Q: The target is a 1-phosphofructokinase family hexose kinase from Bacillota.

Target sequence: LKVLKYKPFLIKPNNHELGEIFNVELNTRDEVIPYAKKLQEMGAQNVLISMAGQGAVLVSDNNEVIQSNAPKGTVVNSVGAGDSMVAGFLAGYLETGSYKKAFINGLCCGSASAFQVGLATKEDVESIKKTLSEN

Starting binder: QEYFTAENVLKKYGIAAVEVPVDLDDDDAIKAAIDSFLKENKELKDYTADDFANGKLDGKLSMIVDGGKIVLSLSPLPSLV

Backbone model:
């Protein structure tokens, strides 16, 4: 990727896009983590891998690996879920300064978008966050 | 969907930002997007995309990459170091 020389603060591929970069098939969180770290070595600061029903993985610029299962819910509309995940990650990071809180907020915003038609509300996102803590 | 975006979140915090659809393998298009954003921001108008690649804009310009687009923002998106 030509963007990596600019040391992007965040890059968010899904597991299939990550696999295409390295010409491998990546289906599990354990499989994606080493390749997310390879993106960091190539220049990316924070690498957020979305994995649909398998949740997501963040490899942060302070070398934390943060991962989560997918929030419980029925996908109704996947359009804009990735955009919501990035926006939610940024909102969480700007609000708290915490990669873990940014990761959880991003995952829940993306999931809330996918679970309903139309825009997810703050209550939708907070409800989903509660389900993750019970897992 | 155009309401909850990385660009709009950044703008809500008073951070100048732009979202640019671009082929992530098209270096010329990426450079053009960066140069255009820099020229629109008078504090950074004398910098180039090559300066960004060489770390000369660390702490001044940040990039976010998401599926066929980039988001360029004036700091602050500092790394937690």
């Amino acid at each position: 990727l030509k963007v990596l020389k600019y040391k992007p603060f965040l890059i968010k591929p899904n597991n299939h896009e990550l696999g295409e970069i390295f010409n491998v098939e990546l289906n599990t969180r354990d499989e994606v983590i080493p390749y997310a770290k390879k993106l960091q070595e190539m220049g990316a600061q924070n690498v957020l891998i979305s994995m649909a029903g398998q949740g997501a993985v963040l490899v942060s610029d302070n070398n934390e690996v943060i991962q989560s299962n997918a929030p419980k819910g029925t996908v109704v509309n996947s359009v804009g879920a990735g955009d919501s995940m990035v926006a939610g990650f940024l909102a969480g990071y700007l609000e708290t300064g915490s990669y873990k809180k940014a990761f959880i907020n991003g995952l829940c915003c993306g999931s809330a978008s996918a679970f309903q038609v139309g825009l997810a509300t703050k209550e939708d996102v907070e409800s989903i966050k509660k389900t993750l803590s019970e897992n | 969907q155009e309401y909850f975006t990385a660009e709009n979140v950044l703008k809500k915090y008073g951070i100048a930002a732009v979202e640019v659809p671009v082929d992530l393998d098209d270096d010329d298009a990426i450079k053009a997007a960066i140069d255009s954003f820099l020229k629109e921001n008078k504090e950074l108008k004398d910098y180039t995309a090559d300066d960004f690649a060489n770390g000369k804009l660390d702490g001044k310009l940040s990039m976010i990459v998401d599926g066929g687009k980039i988001v360029l923002s004036l700091s602050p998106l500092p790394s937690l170091v």

A: All structures here are computed, and each mutation's effect is inferred from the predicted interface rather than measured.

Q: With phenylalanine in place of Leu24, leucine in place of Ile30 and glutamate in place of Met63, is the binder predicted to become less sticky?

A: Yes, far less sticky. Phe24, in a loop, reaches target Val3, and Leu30 keeps the second helix against target Val3 and Tyr6. On the second strand, Met63 covers target Val3, Tyr6 and Pro8, whereas glutamate loses Val3. A charge probably suits this greasy patch poorly.

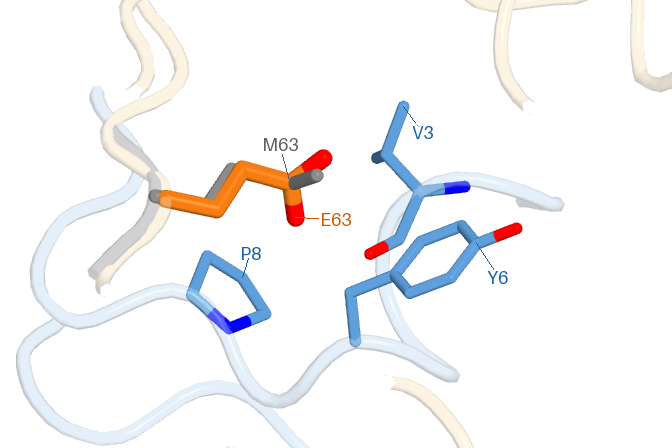
Glutamate in place of Met63 by target Val3, Tyr6 and Pro8, with the old side chain gray, the new orange and target residues blue. Here and below, any dashes link polar atoms that lie close in one sampled model; a bond that most other predictions lack is treated as absent in the text.

Q: How does arginine in place of Tyr13, isoleucine in place of Leu24 and tyrosine in place of Met63 stack up against the best design so far?

A: Behind it in predicted binding. Arg13, on the first helix, still touches target Leu94 and adds a hydrogen bond to its backbone. Ile24 reaches target Val3, and Tyr63 keeps methionine's partners. Two contacts fade elsewhere, but nothing clearly explains the drop.

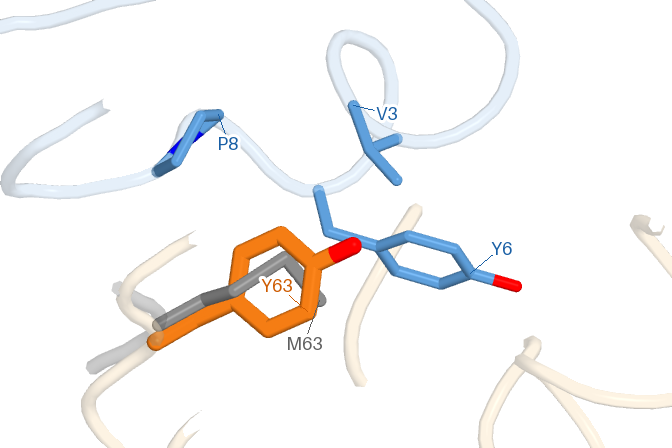
Tyrosine in place of Met63, with target Val3, Tyr6 and Pro8.

Q: Do histidine in place of Phe4, valine in place of Thr5 and histidine in place of Leu80 enhance predicted binding?

A: No, it is about unaltered. All three sit in loops. Phe4 lies against target Ser84, Ala87, Gly88 and Cys109, while His4 moves to target Leu119 and Ala120, perhaps trading one foothold for another. Position 5 stays marginal, and His80 leaves target Tyr99.

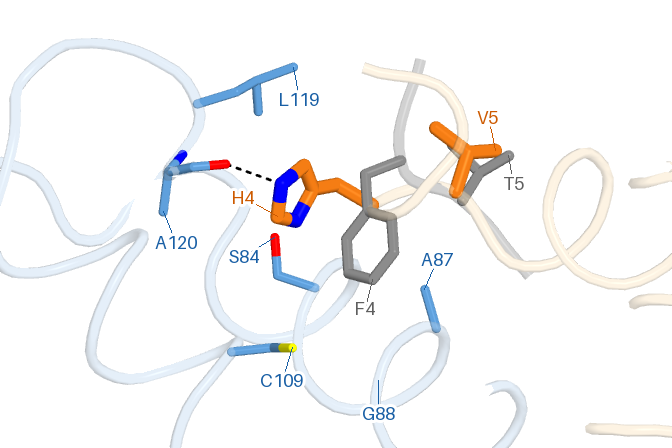
Histidine in place of Phe4 and valine in place of Thr5, with target Ser84, Ala87, Gly88, Cys109, Leu119 and Ala120.

Q: Given serine in place of Thr5, arginine in place of Tyr13, glutamate in place of Lys31 and threonine in place of Ser75, would the binder lose grip?

A: No, its predicted grip stays about the same. Arg13 rests on target Leu94 as tyrosine does. Glu31, on the second helix, removes a positive charge beside target Lys5 but forms no salt bridge. Positions 5 and 75 hardly engage the target.

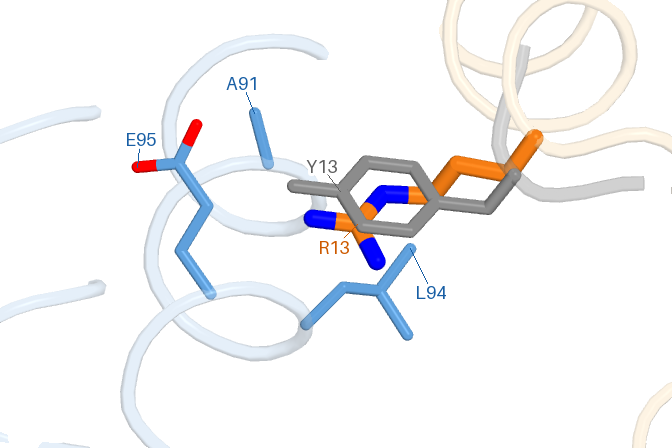
Arginine in place of Tyr13, with target Ala91, Leu94 and Glu95.

Q: Are isoleucine in place of Tyr13, phenylalanine in place of Ala49 and proline in place of Ile64 predicted to strengthen or weaken binding?

A: To weaken it greatly, leaving no reliable bound arrangement to inspect. Originally, Tyr13 touches target Leu94, Ala49 on the third helix grazes target Tyr6, and Ile64 meets target Leu10 and Leu90. Proline may distort the second strand, which pairs with the target's backbone.

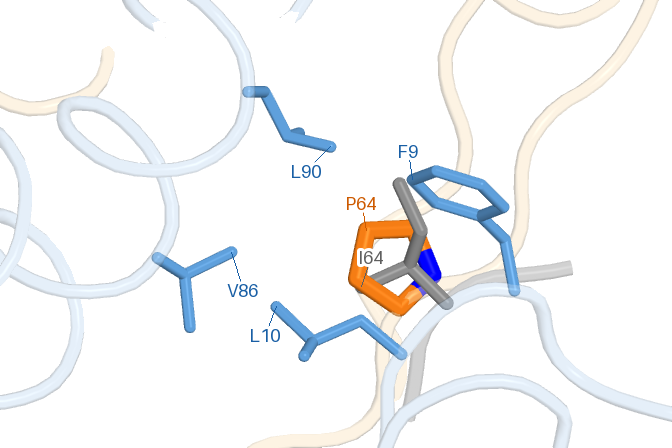
Proline in place of Ile64, with target Phe9, Leu10, Val86 and Leu90.

Q: Is predicted binding gained or reduced with proline in place of Lys42, glycine in place of Asp46 and serine in place of Pro78?

A: Neither, it is essentially unchanged. Loop positions 42 and 46 make no lasting target contact. Ser78 settles against target Phe9, and binder Leu77 takes over Pro78's backbone hydrogen bond to target Tyr93, suggesting an adaptable loop.

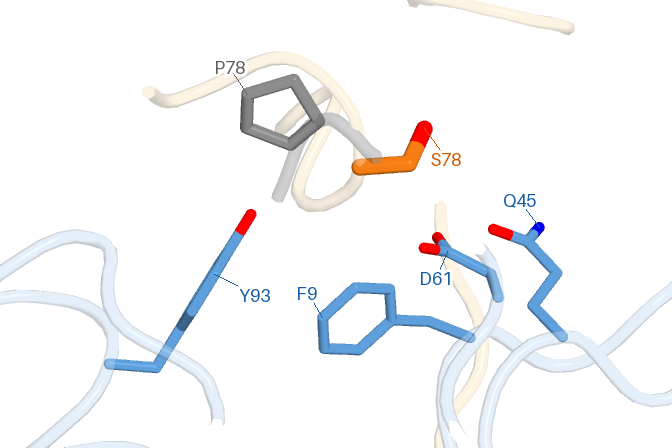
Serine in place of Pro78, with target Phe9, Gln45, Asp61 and Tyr93.

Q: With proline in place of Glu2, arginine in place of Tyr13, glutamine in place of Asp66 and histidine in place of Ser79, is the binder predicted to become less sticky?

A: No, stickier, so this becomes the best design so far and all four mutations carry forward. On the second strand, Asp66 faces the like charge of target Asp83, while glutamine hydrogen-bonds to it and stays against target Val86. Relieving that repulsion plausibly helps, though no variant isolates it. Arg13 keeps target Leu94, and Pro2 and His79 only graze the surface. Binder Leu24 and Asp25 also gain hydrogen bonds to the backbone of target Val3 and Lys2, respectively.

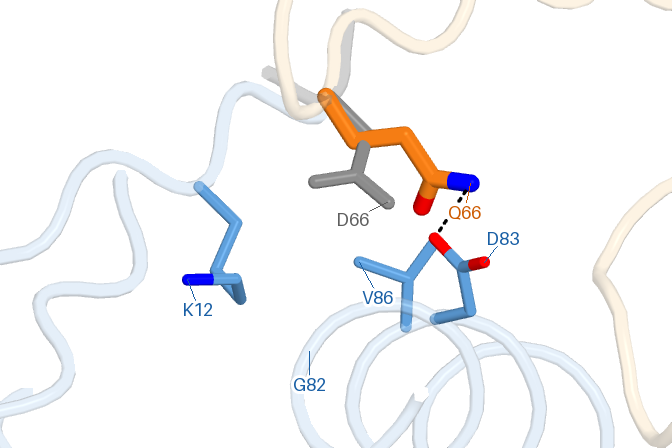
Glutamine in place of Asp66, with target Lys12, Gly82, Asp83 and Val86.

Q: How does serine in place of Thr5, lysine in place of Leu10, phenylalanine in place of Ala53 and leucine in place of Gln66 compare with the best design so far?

A: Behind it, by prediction. Lys10, on the first helix, gives up leucine's hydrophobic contact with target Leu90, and Leu66 cannot hydrogen-bond to target Asp83. Either loss could matter. Phe53, on the third helix, adds a contact with target Lys5, while Ser5 remains peripheral.

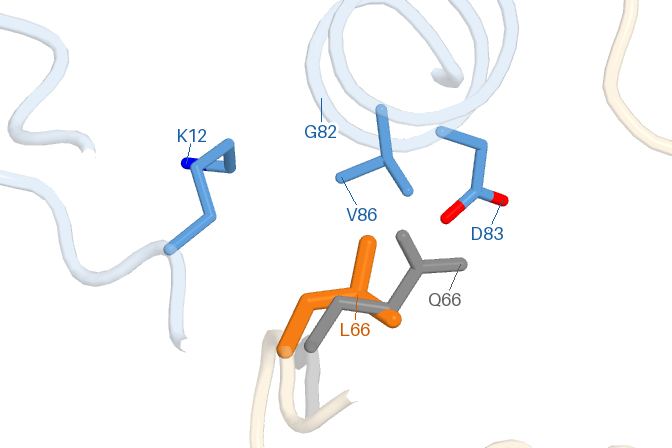
Leucine in place of Gln66, with target Lys12, Gly82, Asp83 and Val86.

Q: Do leucine in place of Gln1, valine in place of Ile30 and threonine in place of Ile34 enhance predicted binding?

A: No, they reduce it. On the second helix, Val30 no longer reaches target Lys2 and Thr34 loses target Tyr6. Binder Leu24's backbone bonds also disappear. The smaller side chains probably leave this surface underfilled, and terminal Leu1 only brushes target Leu119.

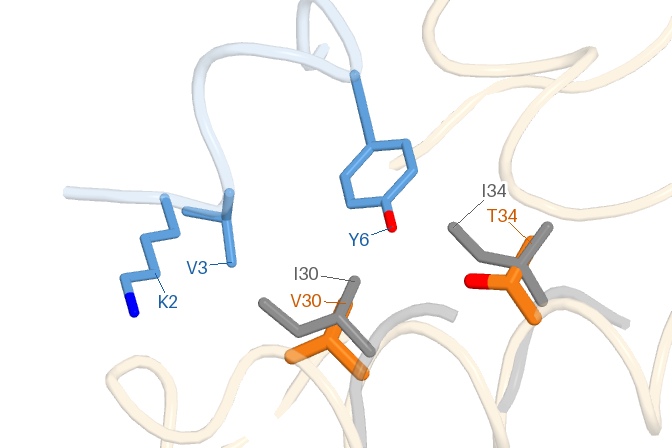
Valine in place of Ile30 and threonine in place of Ile34, with target Lys2, Val3 and Tyr6.

Q: Would isoleucine in place of Val9, alanine in place of Leu10, asparagine in place of Asp25 and glutamate in place of Met63 cost the binder grip?

A: Yes, its predicted grip loosens. Ile9 keeps the first helix on target Ala87, Leu90 and Ala91, but Ala10 falls short of Leu90. Asn25 trades the hydrogen bond to target Lys2 for a contact with target Leu1, and Glu63 loses target Val3 and Tyr6. The cost may be shared.

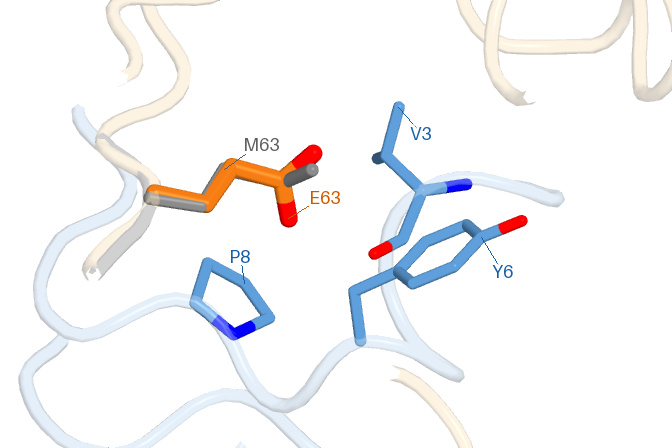
Glutamate in place of Met63, with target Val3, Tyr6 and Pro8.

Q: Are leucine in place of Thr5, threonine in place of Leu24, proline in place of Asp25 and arginine in place of Lys31 predicted to strengthen or weaken binding?

A: To weaken it sharply. Thr24 loses leucine's packing on target Val3 and its backbone bonds to target Lys2 and Val3, while Pro25 drops aspartate's bond to Lys2. The loop's release is the likeliest cause. Leu5 reaches target Asp83, and Arg31 keeps a positive charge near target Lys5.

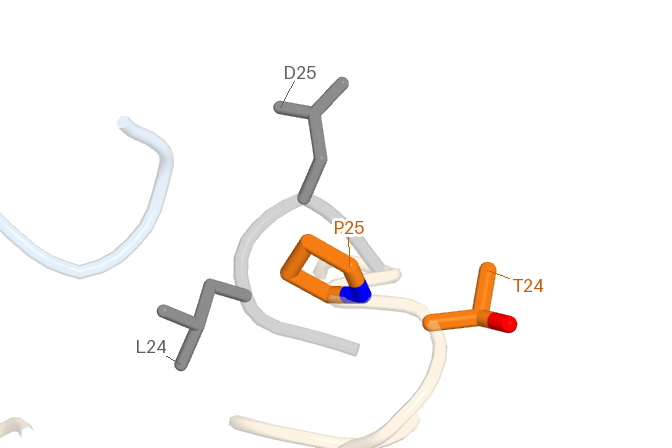
Threonine in place of Leu24 and proline in place of Asp25, with the old binder overlaid on the new pose and no target residue near enough to draw.

Q: Is predicted binding gained or reduced with glutamate in place of Pro2, tyrosine in place of Ile15, glutamate in place of Lys31 and proline in place of Met63?

A: Greatly reduced. Pro63 keeps the backbone bond to target Phe9 but loses target Val3, and binder Leu24's backbone bonds vanish. Glu2 and Tyr15 make no stable contact, and Glu31, tolerated earlier, only skims the target. Proline in the strand is the main suspect.

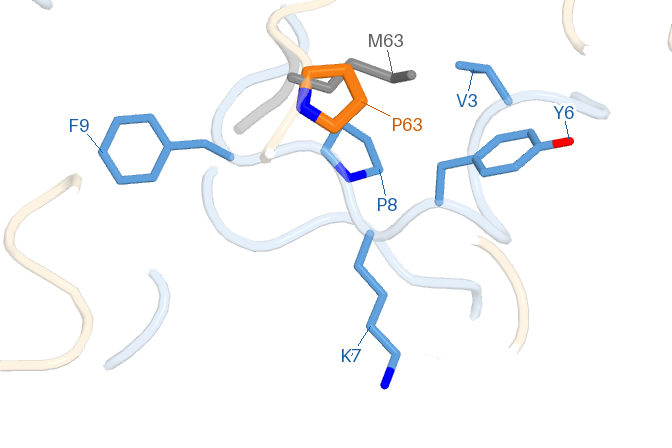
Proline in place of Met63, with target Val3, Tyr6, Lys7, Pro8 and Phe9.

Q: With glutamine in place of Arg13, valine in place of Ile34, valine in place of Phe52 and alanine in place of Ile70, is the binder predicted to become less sticky?

A: Yes, much less. Gln13 nearly leaves target Leu94, and Ala70, on the third strand, loses a faint contact with target Val3. Val34 and Val52, on the second and third helices, still touch target Tyr6, but binder Asp27's hydrogen bond to it disappears. Shrinking these side chains may loosen both the interface and the binder's core.

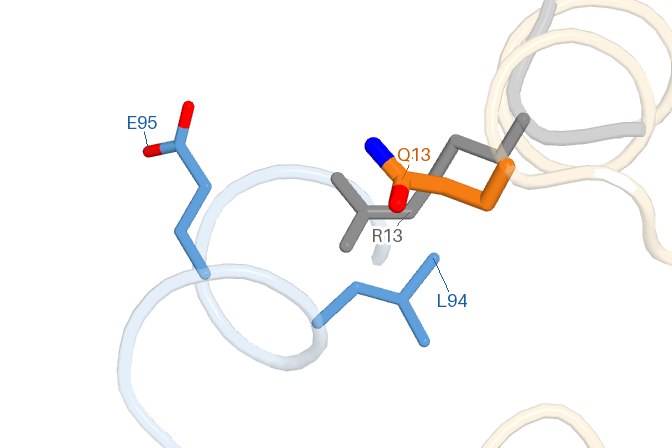
Glutamine in place of Arg13, with target Leu94 and Glu95.

Q: How does threonine in place of Tyr3, aspartate in place of Ala53 and leucine in place of Val65 stack up against the best design so far?

A: Roughly level in predicted binding. Asp53 gains a salt bridge with target Lys5, while Thr3, in the opening loop, leaves target Gly80. Leu65 keeps the second strand on target Val3, Pro8 and Ile11 but loses the backbone bond to target Lys12. Gains and losses may cancel.

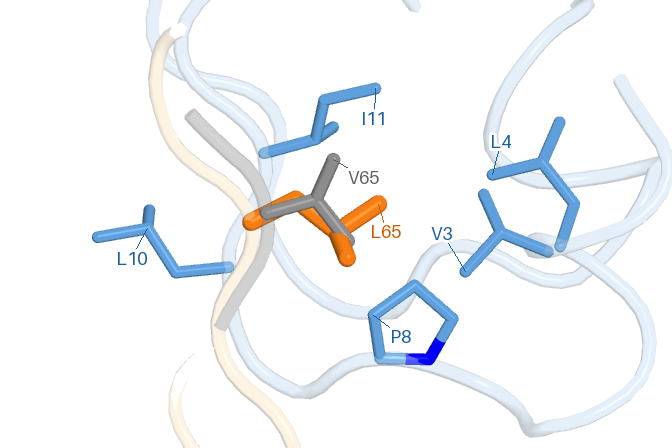
Leucine in place of Val65, with target Val3, Leu4, Pro8, Leu10 and Ile11.

Q: Do lysine in place of Val18, isoleucine in place of Ser62 and arginine in place of Lys69 enhance predicted binding?

A: Yes, and all three carry forward in the new best design so far. Ile62 gives the second strand a hydrophobic contact with target Phe9 that serine lacks. Arg69, on the third strand, preserves lysine's salt bridge to target Asp83, and binder Pro76 gains target Leu94. Position 18, on the first strand, stays off the interface. The added packing is a plausible but unproven cause.

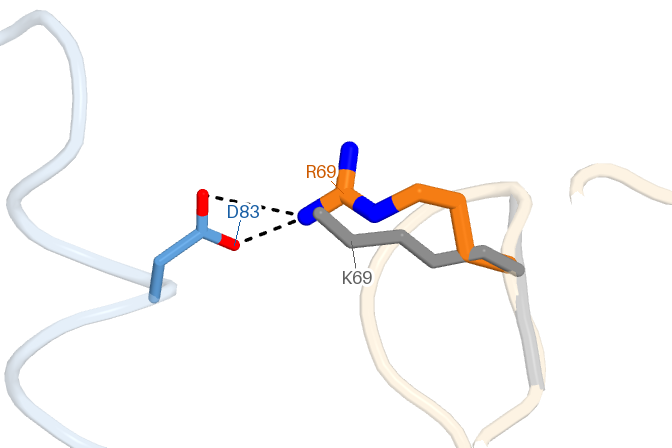
Arginine in place of Lys69, with target Asp83.

Q: Given proline in place of Ala16, aspartate in place of Ser75 and phenylalanine in place of Leu77, would the binder lose grip?

A: No, its predicted grip is about the same. Loop positions 16 and 75 have no firm target contact. Phe77 retains leucine's partners, target Phe9 and Tyr93, and adds target Leu90 and Leu94, so more contact need not mean better predicted binding.

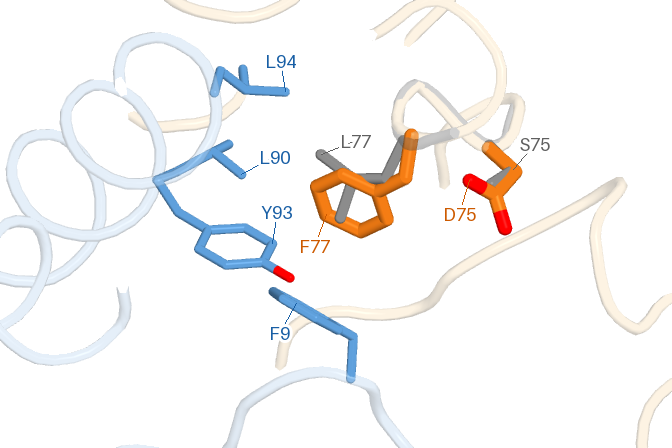
Phenylalanine in place of Leu77 and aspartate in place of Ser75, with target Phe9, Leu90, Tyr93 and Leu94.

Q: Are lysine in place of Leu24, leucine in place of Met63, glycine in place of Pro76 and tyrosine in place of His79 predicted to strengthen or weaken binding?

A: To weaken it. Lys24 preserves its backbone bonds, but Leu63 loses target Tyr6, Gly76 loses target Leu94, and Tyr79 gives up a light touch on target Tyr93. Even a hydrophobic replacement may not match methionine's flexible reach.

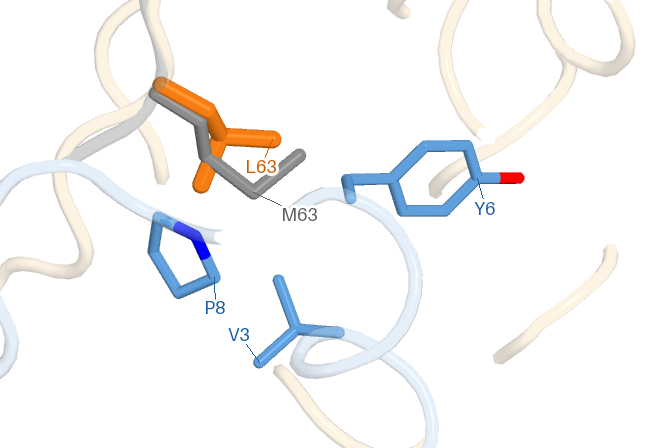
Leucine in place of Met63, with target Val3, Tyr6 and Pro8.

Q: Is predicted binding gained or reduced with valine in place of Ile30, isoleucine in place of Leu77 and asparagine in place of His79?

A: Reduced. Ile77 adds target Leu94, and Asn79 loses only a glancing contact. Val30 again misses target Lys2, and binder Leu24's backbone bonds again vanish, suggesting that isoleucine helps seat the neighboring loop.

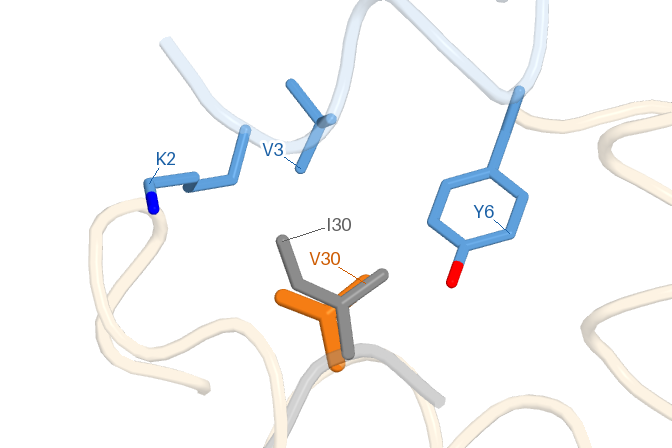
Valine in place of Ile30, with target Lys2, Val3 and Tyr6.

Q: With methionine in place of Leu10, tyrosine in place of Arg13 and arginine in place of Met63, is the binder predicted to become less sticky?

A: Yes, markedly. Met10 only grazes target Leu90. Tyr13 keeps target Leu94 and hydrogen-bonds to target Glu95. Arg63 bonds to the backbone of target Tyr6 but abandons target Val3 and Pro8. The new polar contacts apparently cannot replace the lost hydrophobic packing.

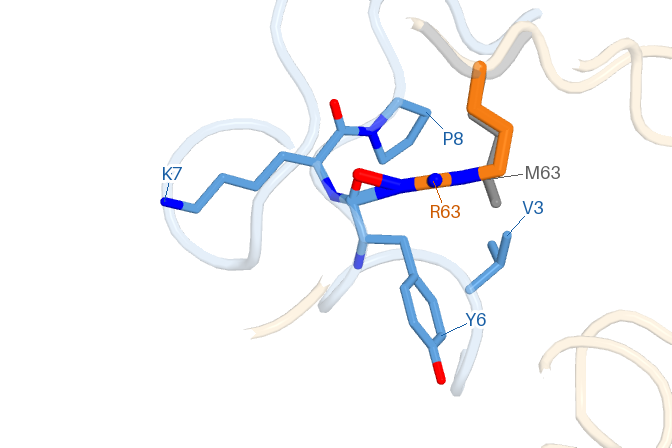
Arginine in place of Met63, with target Val3, Tyr6, Lys7 and Pro8.

Q: Which design is best overall?

A: The one combining the mutations of steps 7 and 15: QPYFTAENVLKKRGIAAKEVPVDLDDDDAIKAAIDSFLKENKELKDYTADDFANGKLDGKLIMIVQGGRIVLSLSPLPHLV

Its interface is confidently modelled, and its predicted binding is far better than the starting design's.

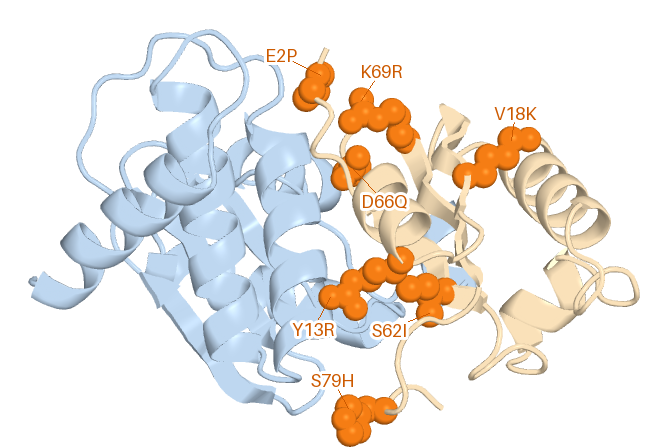
The whole final complex, with the target pale blue, the binder pale orange and side chains that differ from the start as orange spheres.

Q: What does this target want from a binder?

A: The predictions favor a strand that pairs with the target's backbone at Phe9, Leu10 and Lys12, carrying hydrophobic side chains at binder positions 62 to 65. Met63 fits over target Val3, Tyr6 and Pro8, and every variant replacing it fares worse, though always alongside other mutations.

Binder Ile30, Ile34 and Phe52 supply hydrophobic bulk around target Tyr6, while Leu24 and Asp25 hold the backbone at the target's start. Binder Val9, Leu10 and a long side chain at 13 cover the target helix from Ala87 to Leu94. Near target Asp83, the favored pair is neutral, polar Gln66 and positive Arg69.

The predictions argue against proline in the pairing strand or at binder position 25, charge at 10 or 63, and smaller side chains around target Tyr6. An acid facing target Asp83 is probably best avoided too.